Client: The target is the calcium binding protein CcbP from Anabaena, with this sequence: MPRRVREDPAREDRILFEIVVDAYNETERAMSWYYYLQDKLKLPFTAKCRLPRAASPTTTHLEVVVLAMAPEDECMSEVHVIAKAGRSKLTVPLEQLECLSEDSESRQAVSDWHYWRARGYMY

The starting nanobody is: EVQLQASGGGLVQAGGSLRLSCAASRSIKSFRSMGWYRQAPGKQRELVASISRFGTINYPDSVKGRFAISRDNAENTVYLQMNSLKPEDTAVYYCNTRLYGGSEFWGQGTQVTVSS

Folding the sequences together gives this model.
Amino acid sequence: MPRRVREDPAREDRILFEIVVDAYNETERAMSWYYYLQDKLKLPFTAKCRLPRAASPTTTHLEVVVLAMAPEDECMSEVHVIAKAGRSKLTVPLEQLECLSEDSESRQAVSDWHYWRARGYMY
Amino acid sequence: EVQLQASGGGLVQAGGSLRLSCAASRSIKSFRSMGWYRQAPGKQRELVASISRFGTINYPDSVKGRFAISRDNAENTVYLQMNSLKPEDTAVYYCNTRLYGGSEFWGQGTQVTVSS
Repeated sequence: MPRRVREDPAREDRILFEIVVDAYNETERAMSWYYYLQDKLKLPFTAKCRLPRAASPTTTHLEVVVLAMAPEDECMSEVHVIAKAGRSKLTVPLEQLECLSEDSESRQAVSDWHYWRARGYMY
Repeated sequence: EVQLQASGGGLVQAGGSLRLSCAASRSIKSFRSMGWYRQAPGKQRELVASISRFGTINYPDSVKGRFAISRDNAENTVYLQMNSLKPEDTAVYYCNTRLYGGSEFWGQGTQVTVSS
């Protein structure tokens, strides 16, 4: 369960005035986030994927390559991406990924999404 | 980076019509909004029409009922249909777009001249 983080005024302003500014309902906010991330992420990029816990308290990371945003209809409750692990392609929640991109806009966009989720904000 | 190409301007008699086009260098489906502005000599640039990603459209009173903005995602193009043109509509018309995250891009203007 993600911990709530302190409010970050600069990030709050970016979210309010640059991401969700024209959205009036949950669907529109989901799509606003979708297109913000689609625009800002320089694809592909390398990431570490937090594997789901089975019965173990130890978190394991898998290195993946993020190839694309998942389709819009798979992002209506949270953002998903298509990632490659070896020869397999997976649909993975962006919340589970640590962005390793050298591109600063990509890192900021992923960080903005993580912040939104960590604050517990709802679409 | 977004490049916008405006076209369709020209000379028209009062009461006539023109259709402006604004073609984008990439998919417009992801744009937060697109709009048309105009600037006559010695005047400030003013909004003429805007359309948001979700279909909200705005017009100032000066053109409401005469101008219609629309978009075609498949052609990556936004249109401004201008009807019942008046000499006071004479201006350079610019299209613009705003992206999520605050980026804004402008096209080169196209001249519209309405003669009496």

Consultant: All structures and effects here come from computer prediction, and no binding has been measured.

Client: What does Leu99Pro/Gly102Asp do?

Consultant: Numbered sequentially along each chain, both sit in the nanobody's CDR3. Leu99 grazes target Glu18 and Asp39, and Gly102 grazes Glu18. The candidate is predicted to impair binding severely, and no reliable pose emerges. Proline may distort the loop, or aspartate may be repelled by Glu18.

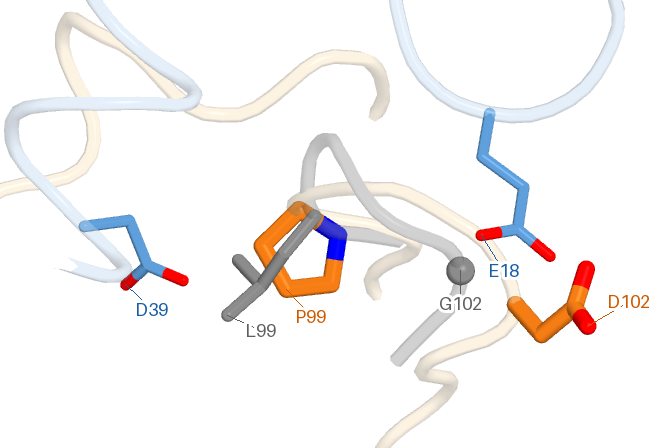
Leu99Pro/Gly102Asp overlaid on the earlier pose near Glu18 and Asp39, with old side chains gray, new ones orange and target residues blue. The close-ups each come from a single predicted structure, whose polar contacts are dashed; the text goes by what most predictions agree on, which may be fewer bonds.

Client: And Phe54Tyr?

Consultant: Phe54, in CDR2, rests against target Glu28 and Met31. The calculation disfavors the change and cannot place the binder with confidence. The spot may lack room or a partner for the added hydroxyl.

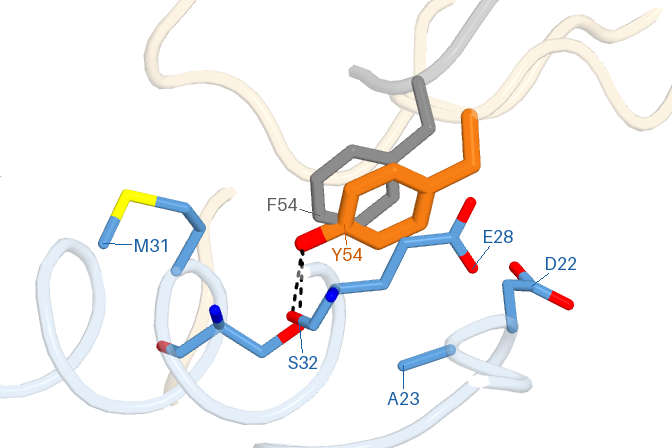
Phe54Tyr with target Glu28, Met31 and Ser32.

Client: How about Ser52Lys/Ser103Thr?

Consultant: Ser52 in CDR2 has no lasting target contact, and Ser103 in CDR3 brushes target Lys40. This pair is predicted to improve binding and becomes the running best. Lys52 lies against target Asp22 and forms a salt bridge with it, while Thr103 still only brushes Lys40. The new charge pair is a plausible cause, though the changes come together.

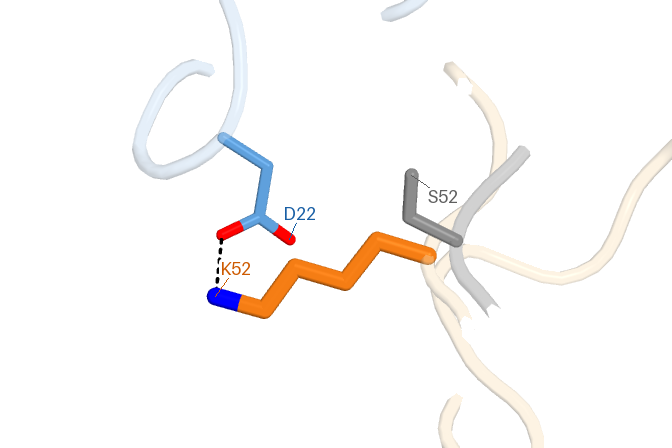
Ser52Lys with target Asp22.

Client: What happens with Phe54Arg?

Consultant: It replaces the ring lying on target Glu28 and Met31. The change is strongly disfavored by the calculation, leaving no dependable pose. Arginine could in principle pair with Glu28, but a flexible, charged chain probably substitutes poorly for a flat, nonpolar ring.

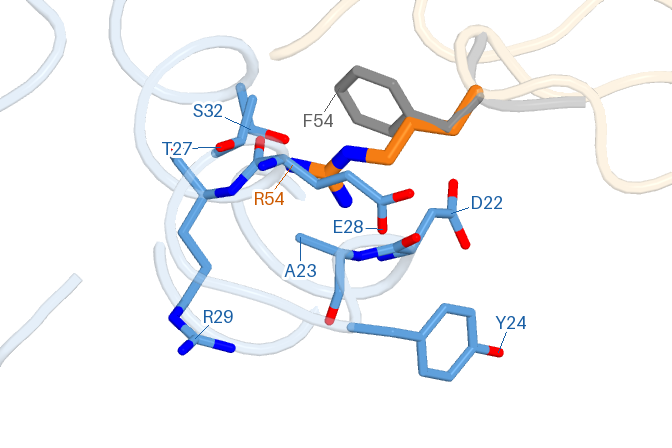
Phe54Arg overlaid on the earlier pose, near target Asp22, Glu28 and Ser32.

Client: And Arg32Lys/Leu99Val?

Consultant: Arg32 in CDR1 lies against target Val21 and Asp22, forming a salt bridge with the latter, while Leu99 grazes Asp39. Together the changes are predicted to impair binding greatly, and the placement becomes uncertain. Lysine keeps the charge but lacks arginine's broad hydrogen-bonding tip, and valine's branching may strain CDR3. Either could be responsible.

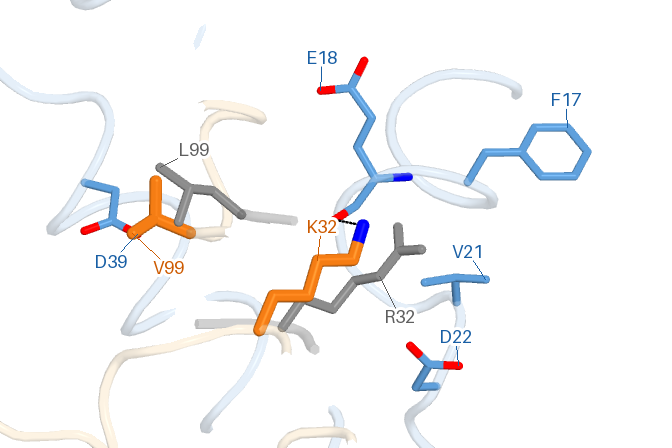
Arg32Lys/Leu99Val with target Glu18, Val21, Asp22 and Asp39.

Client: What about Phe54Leu?

Consultant: Here the ring against target Glu28 and Met31 gives way to a branched, nonpolar chain. The calculation heavily disfavors it and finds no convincing pose. Hydrophobicity alone seems insufficient, so the ring's shape probably matters.

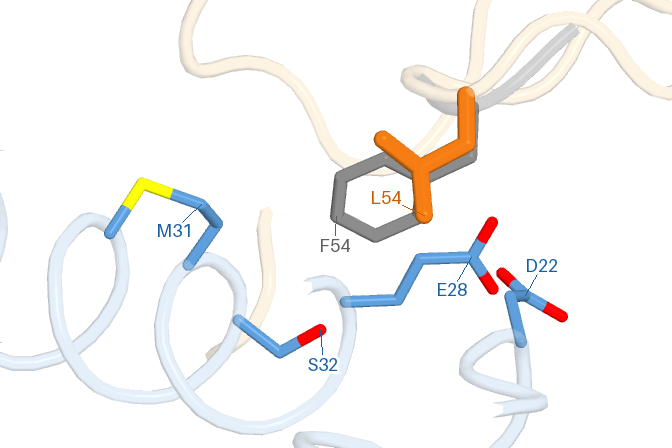
Phe54Leu overlaid on the earlier pose, with target Glu28 and Met31.

Client: How does Arg53Ile/Gly101Asp fare?

Consultant: Arg53 in CDR2 only skims target Tyr35 in the running best. Gly101 in CDR3 makes a backbone-to-backbone hydrogen bond with target Glu18. The candidate is predicted to impair binding sharply, with no trustworthy pose. Aspartate near Glu18 and Asp39 could bring crowding and repulsion, though isoleucine may contribute too.

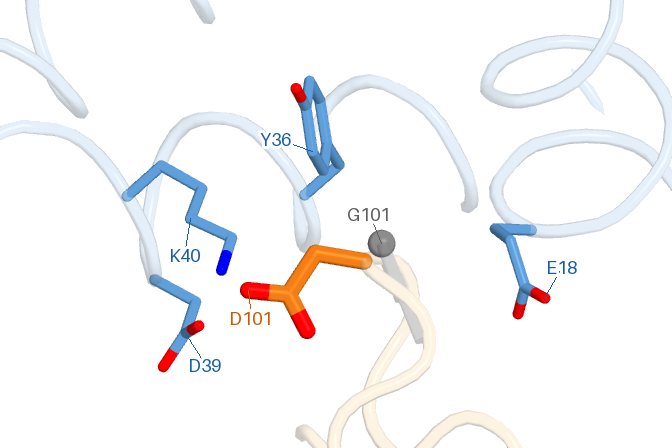
Gly101Asp overlaid on the earlier pose, with target Glu18, Tyr36, Asp39 and Lys40.

Client: And Glu104Asp?

Consultant: Glu104, in CDR3, has no consistent contact with the target. Shortening it is disfavored by the calculation. Asp104 makes no consistent contact either, so the interface offers no explanation.

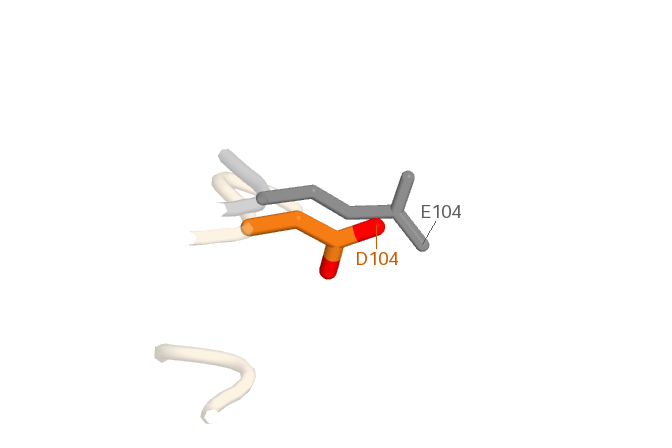
Glu104Asp, with no target residue close enough to draw.

Client: What of Arg53Pro/Phe54Ile?

Consultant: Arg53 skims target Tyr35, and Phe54 sits on Glu28 and Met31. These changes are predicted to impair binding badly, and no pose is credible. Losing the ring fits the other results at position 54, but proline could also bend CDR2 unfavorably.

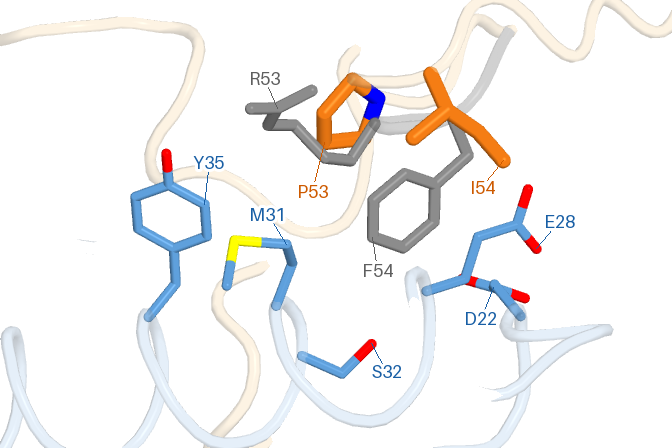
Arg53Pro/Phe54Ile overlaid on the earlier pose, with target Glu28, Met31 and Tyr35.

Client: What does Lys52Gly do?

Consultant: It removes the side chain that lies against target Asp22 and pairs with its charge. The calculation disfavors this. Gly52 has no stable contact, and binder Arg32 also stops packing against Asp22. This single change suggests that the lysine is useful in itself and may help seat Arg32.

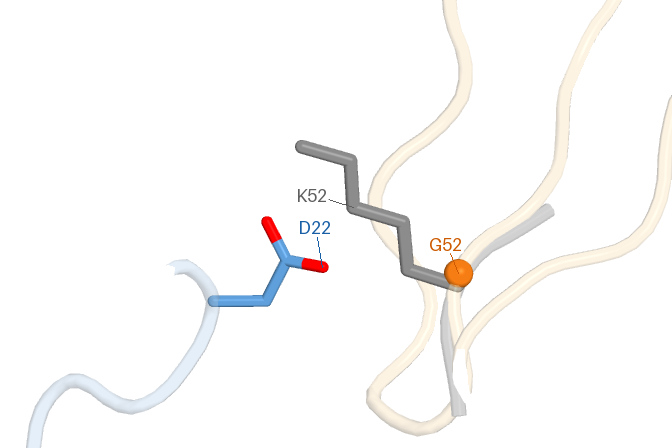
Lys52Gly with target Asp22.

Client: And Gly101Thr/Thr103Ile?

Consultant: Gly101 has its backbone bond to target Glu18, and Thr103 lightly contacts Lys40. The pair is predicted to impair binding. The nanobody takes a different pose, with Thr101 against target Asp22, Ala23 and Glu28, and Ile103 grazing Glu28. The original fit may not accommodate a side chain at 101, although the two effects cannot be separated.

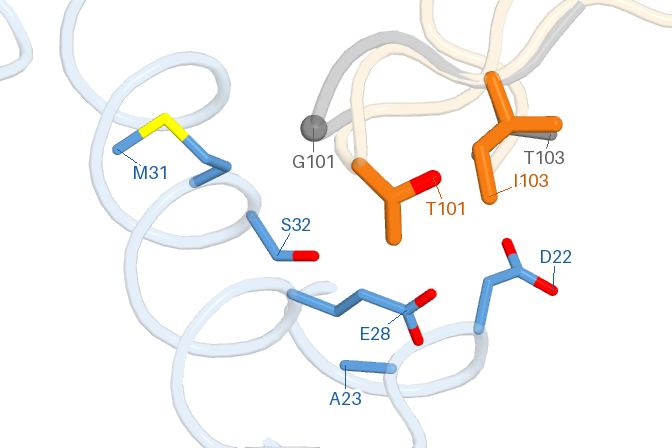
Gly101Thr/Thr103Ile near target Asp22, Ala23 and Glu28, with the old binder overlaid on the new pose.

Client: How about Lys29Ala?

Consultant: Lys29, in CDR1, makes glancing contact with target Tyr35 and Glu72. The change is disfavored by the calculation. Ala29 still grazes Tyr35 but misses Glu72, and binder Leu99 now settles against Asp39. Losing a positive charge near Glu72 may outweigh that added packing.

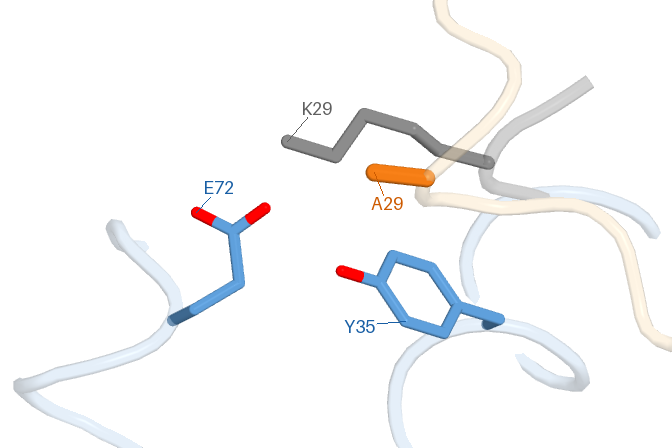
Lys29Ala with target Tyr35 and Glu72.

Client: What happens with Arg53Asn?

Consultant: Arg53 has just its light contact with target Tyr35. The change is predicted to improve binding greatly, and this candidate becomes the running best. Asn53 also only skims Tyr35, so its own contacts do not explain the gain. Elsewhere, binder Arg32 and Arg98 now form salt bridges with target Glu18, so the shorter residue may let the loops settle better.

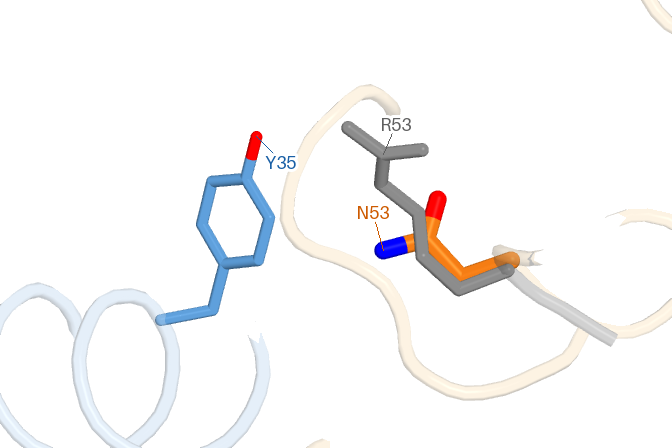
Arg53Asn with target Tyr35.

Client: And Gly101His?

Consultant: Gly101 still bonds to the backbone of target Glu18. The calculation strongly disfavors histidine here. His101 presses against target Tyr36 and Asp39, but binder Arg32 and Arg98 lose their salt bridges to Glu18, and Tyr100 loses its packing on target Ile19. The added bulk appears to displace more valuable contacts than it makes.

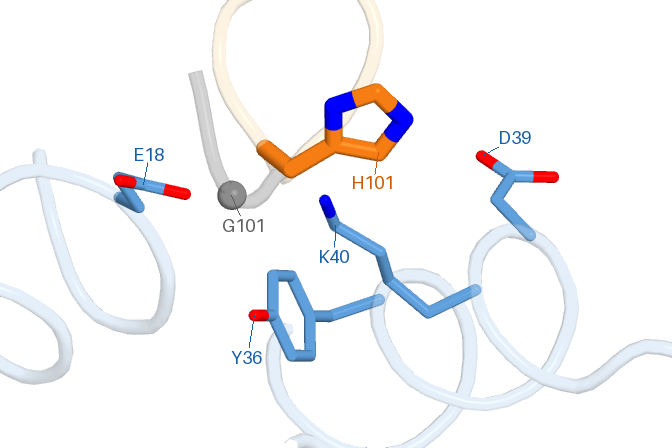
Gly101His with target Glu18, Tyr36, Asp39 and Lys40.

Client: What about Arg32Gly/Arg98Ile?

Consultant: Arg32 forms salt bridges with target Glu18 and Asp22, lies against Val21 and Asp22, and hydrogen-bonds to the backbone of Phe17. Arg98, in CDR3, also pairs with Glu18. Replacing both is predicted to impair binding drastically, and no reliable pose remains. The acidic patch probably needs these positive partners, though each one's share is unknown.

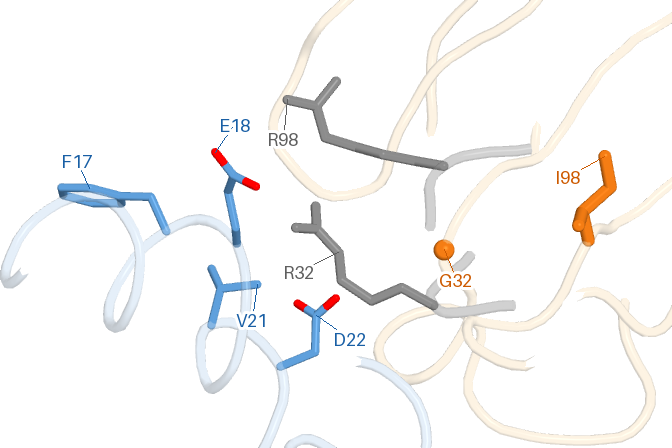
Arg32Gly/Arg98Ile with target Phe17, Glu18, Val21 and Asp22.

Client: How does Phe54Leu fare with Asn53 beside it?

Consultant: Phe54 still rests on target Glu28 and Met31. Leucine is again heavily disfavored by the calculation, with the binder's position left uncertain. The preference for phenylalanine seems to hold with either neighbor.

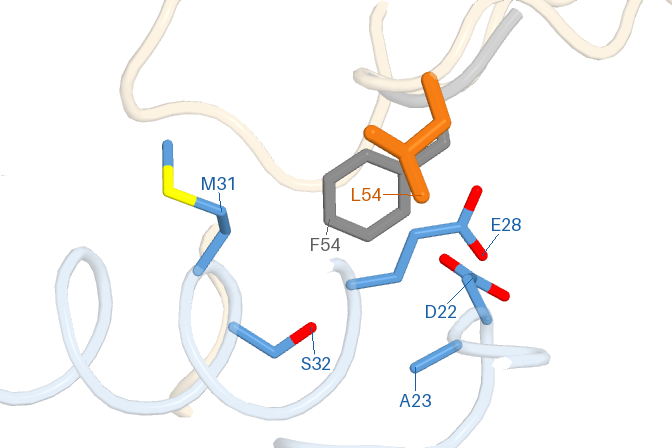
Phe54Leu overlaid on the earlier pose, near target Glu28, Met31 and Ser32.

Client: And Gly101Ser?

Consultant: This adds a small side chain where glycine bonds to the backbone of target Glu18. It is predicted to impair binding. In an altered pose, Ser101 hydrogen-bonds to the backbone of target Asp22, lies against Ala23, and bonds through its own backbone to Ser32. Every replacement at 101 fares worse, suggesting that the close approach to Glu18 depends on glycine's size or flexibility.

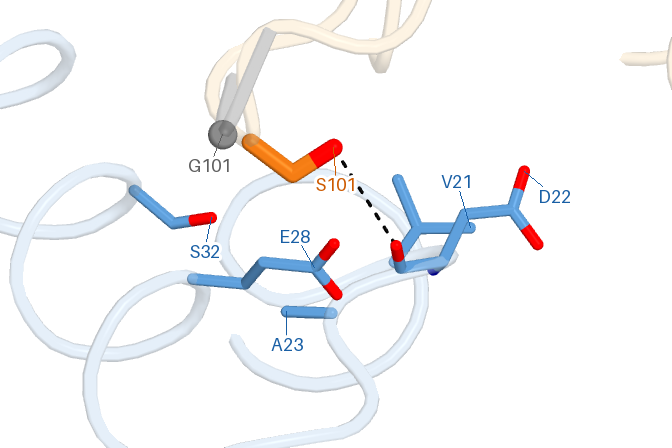
Gly101Ser near target Asp22, Ala23 and Ser32, with the old binder overlaid on the new pose.

Client: Which design comes out best overall?

Consultant: The one carrying Ser52Lys/Arg53Asn/Ser103Thr. The calculation favors it by a wide margin over the start, though its predicted interface is only moderately confident. Its sequence is: EVQLQASGGGLVQAGGSLRLSCAASRSIKSFRSMGWYRQAPGKQRELVASIKNFGTINYPDSVKGRFAISRDNAENTVYLQMNSLKPEDTAVYYCNTRLYGGTEFWGQGTQVTVSS

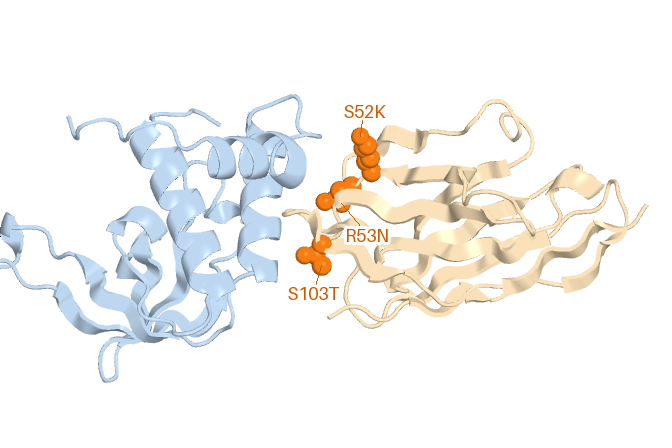
The final complex, with the target pale blue, the binder pale orange and side chains that differ from the start as orange spheres.

Client: So what does this target want from a binder?

Consultant: The predictions favor positive side chains facing its acidic residues. Binder Arg32 and Arg98 meet target Glu18, while Arg32 and Lys52 meet Asp22. Binder Arg26 and Lys29 form further salt bridges with target Asp39 and Glu72, respectively.

They also favor phenylalanine at binder position 54, against target Glu28 and Met31, and glycine at 101, against the Glu18 backbone. At 53, asparagine is preferred to arginine, so positive charge does not help everywhere. Binder Tyr100 nestles among target Ile19, Ser32, Tyr35 and Tyr36, binder Ser30 rests on Tyr35, and Thr103 hydrogen-bonds to target Lys40, though none of the three is changed alone.

The calculations argue against replacing Phe54, even with tyrosine or leucine, adding a side chain at 101, removing the positive charges facing the target's acidic residues, or shortening Glu104. Proline in these loops and added aspartate near target Glu18 also look risky, but that evidence comes only from paired changes.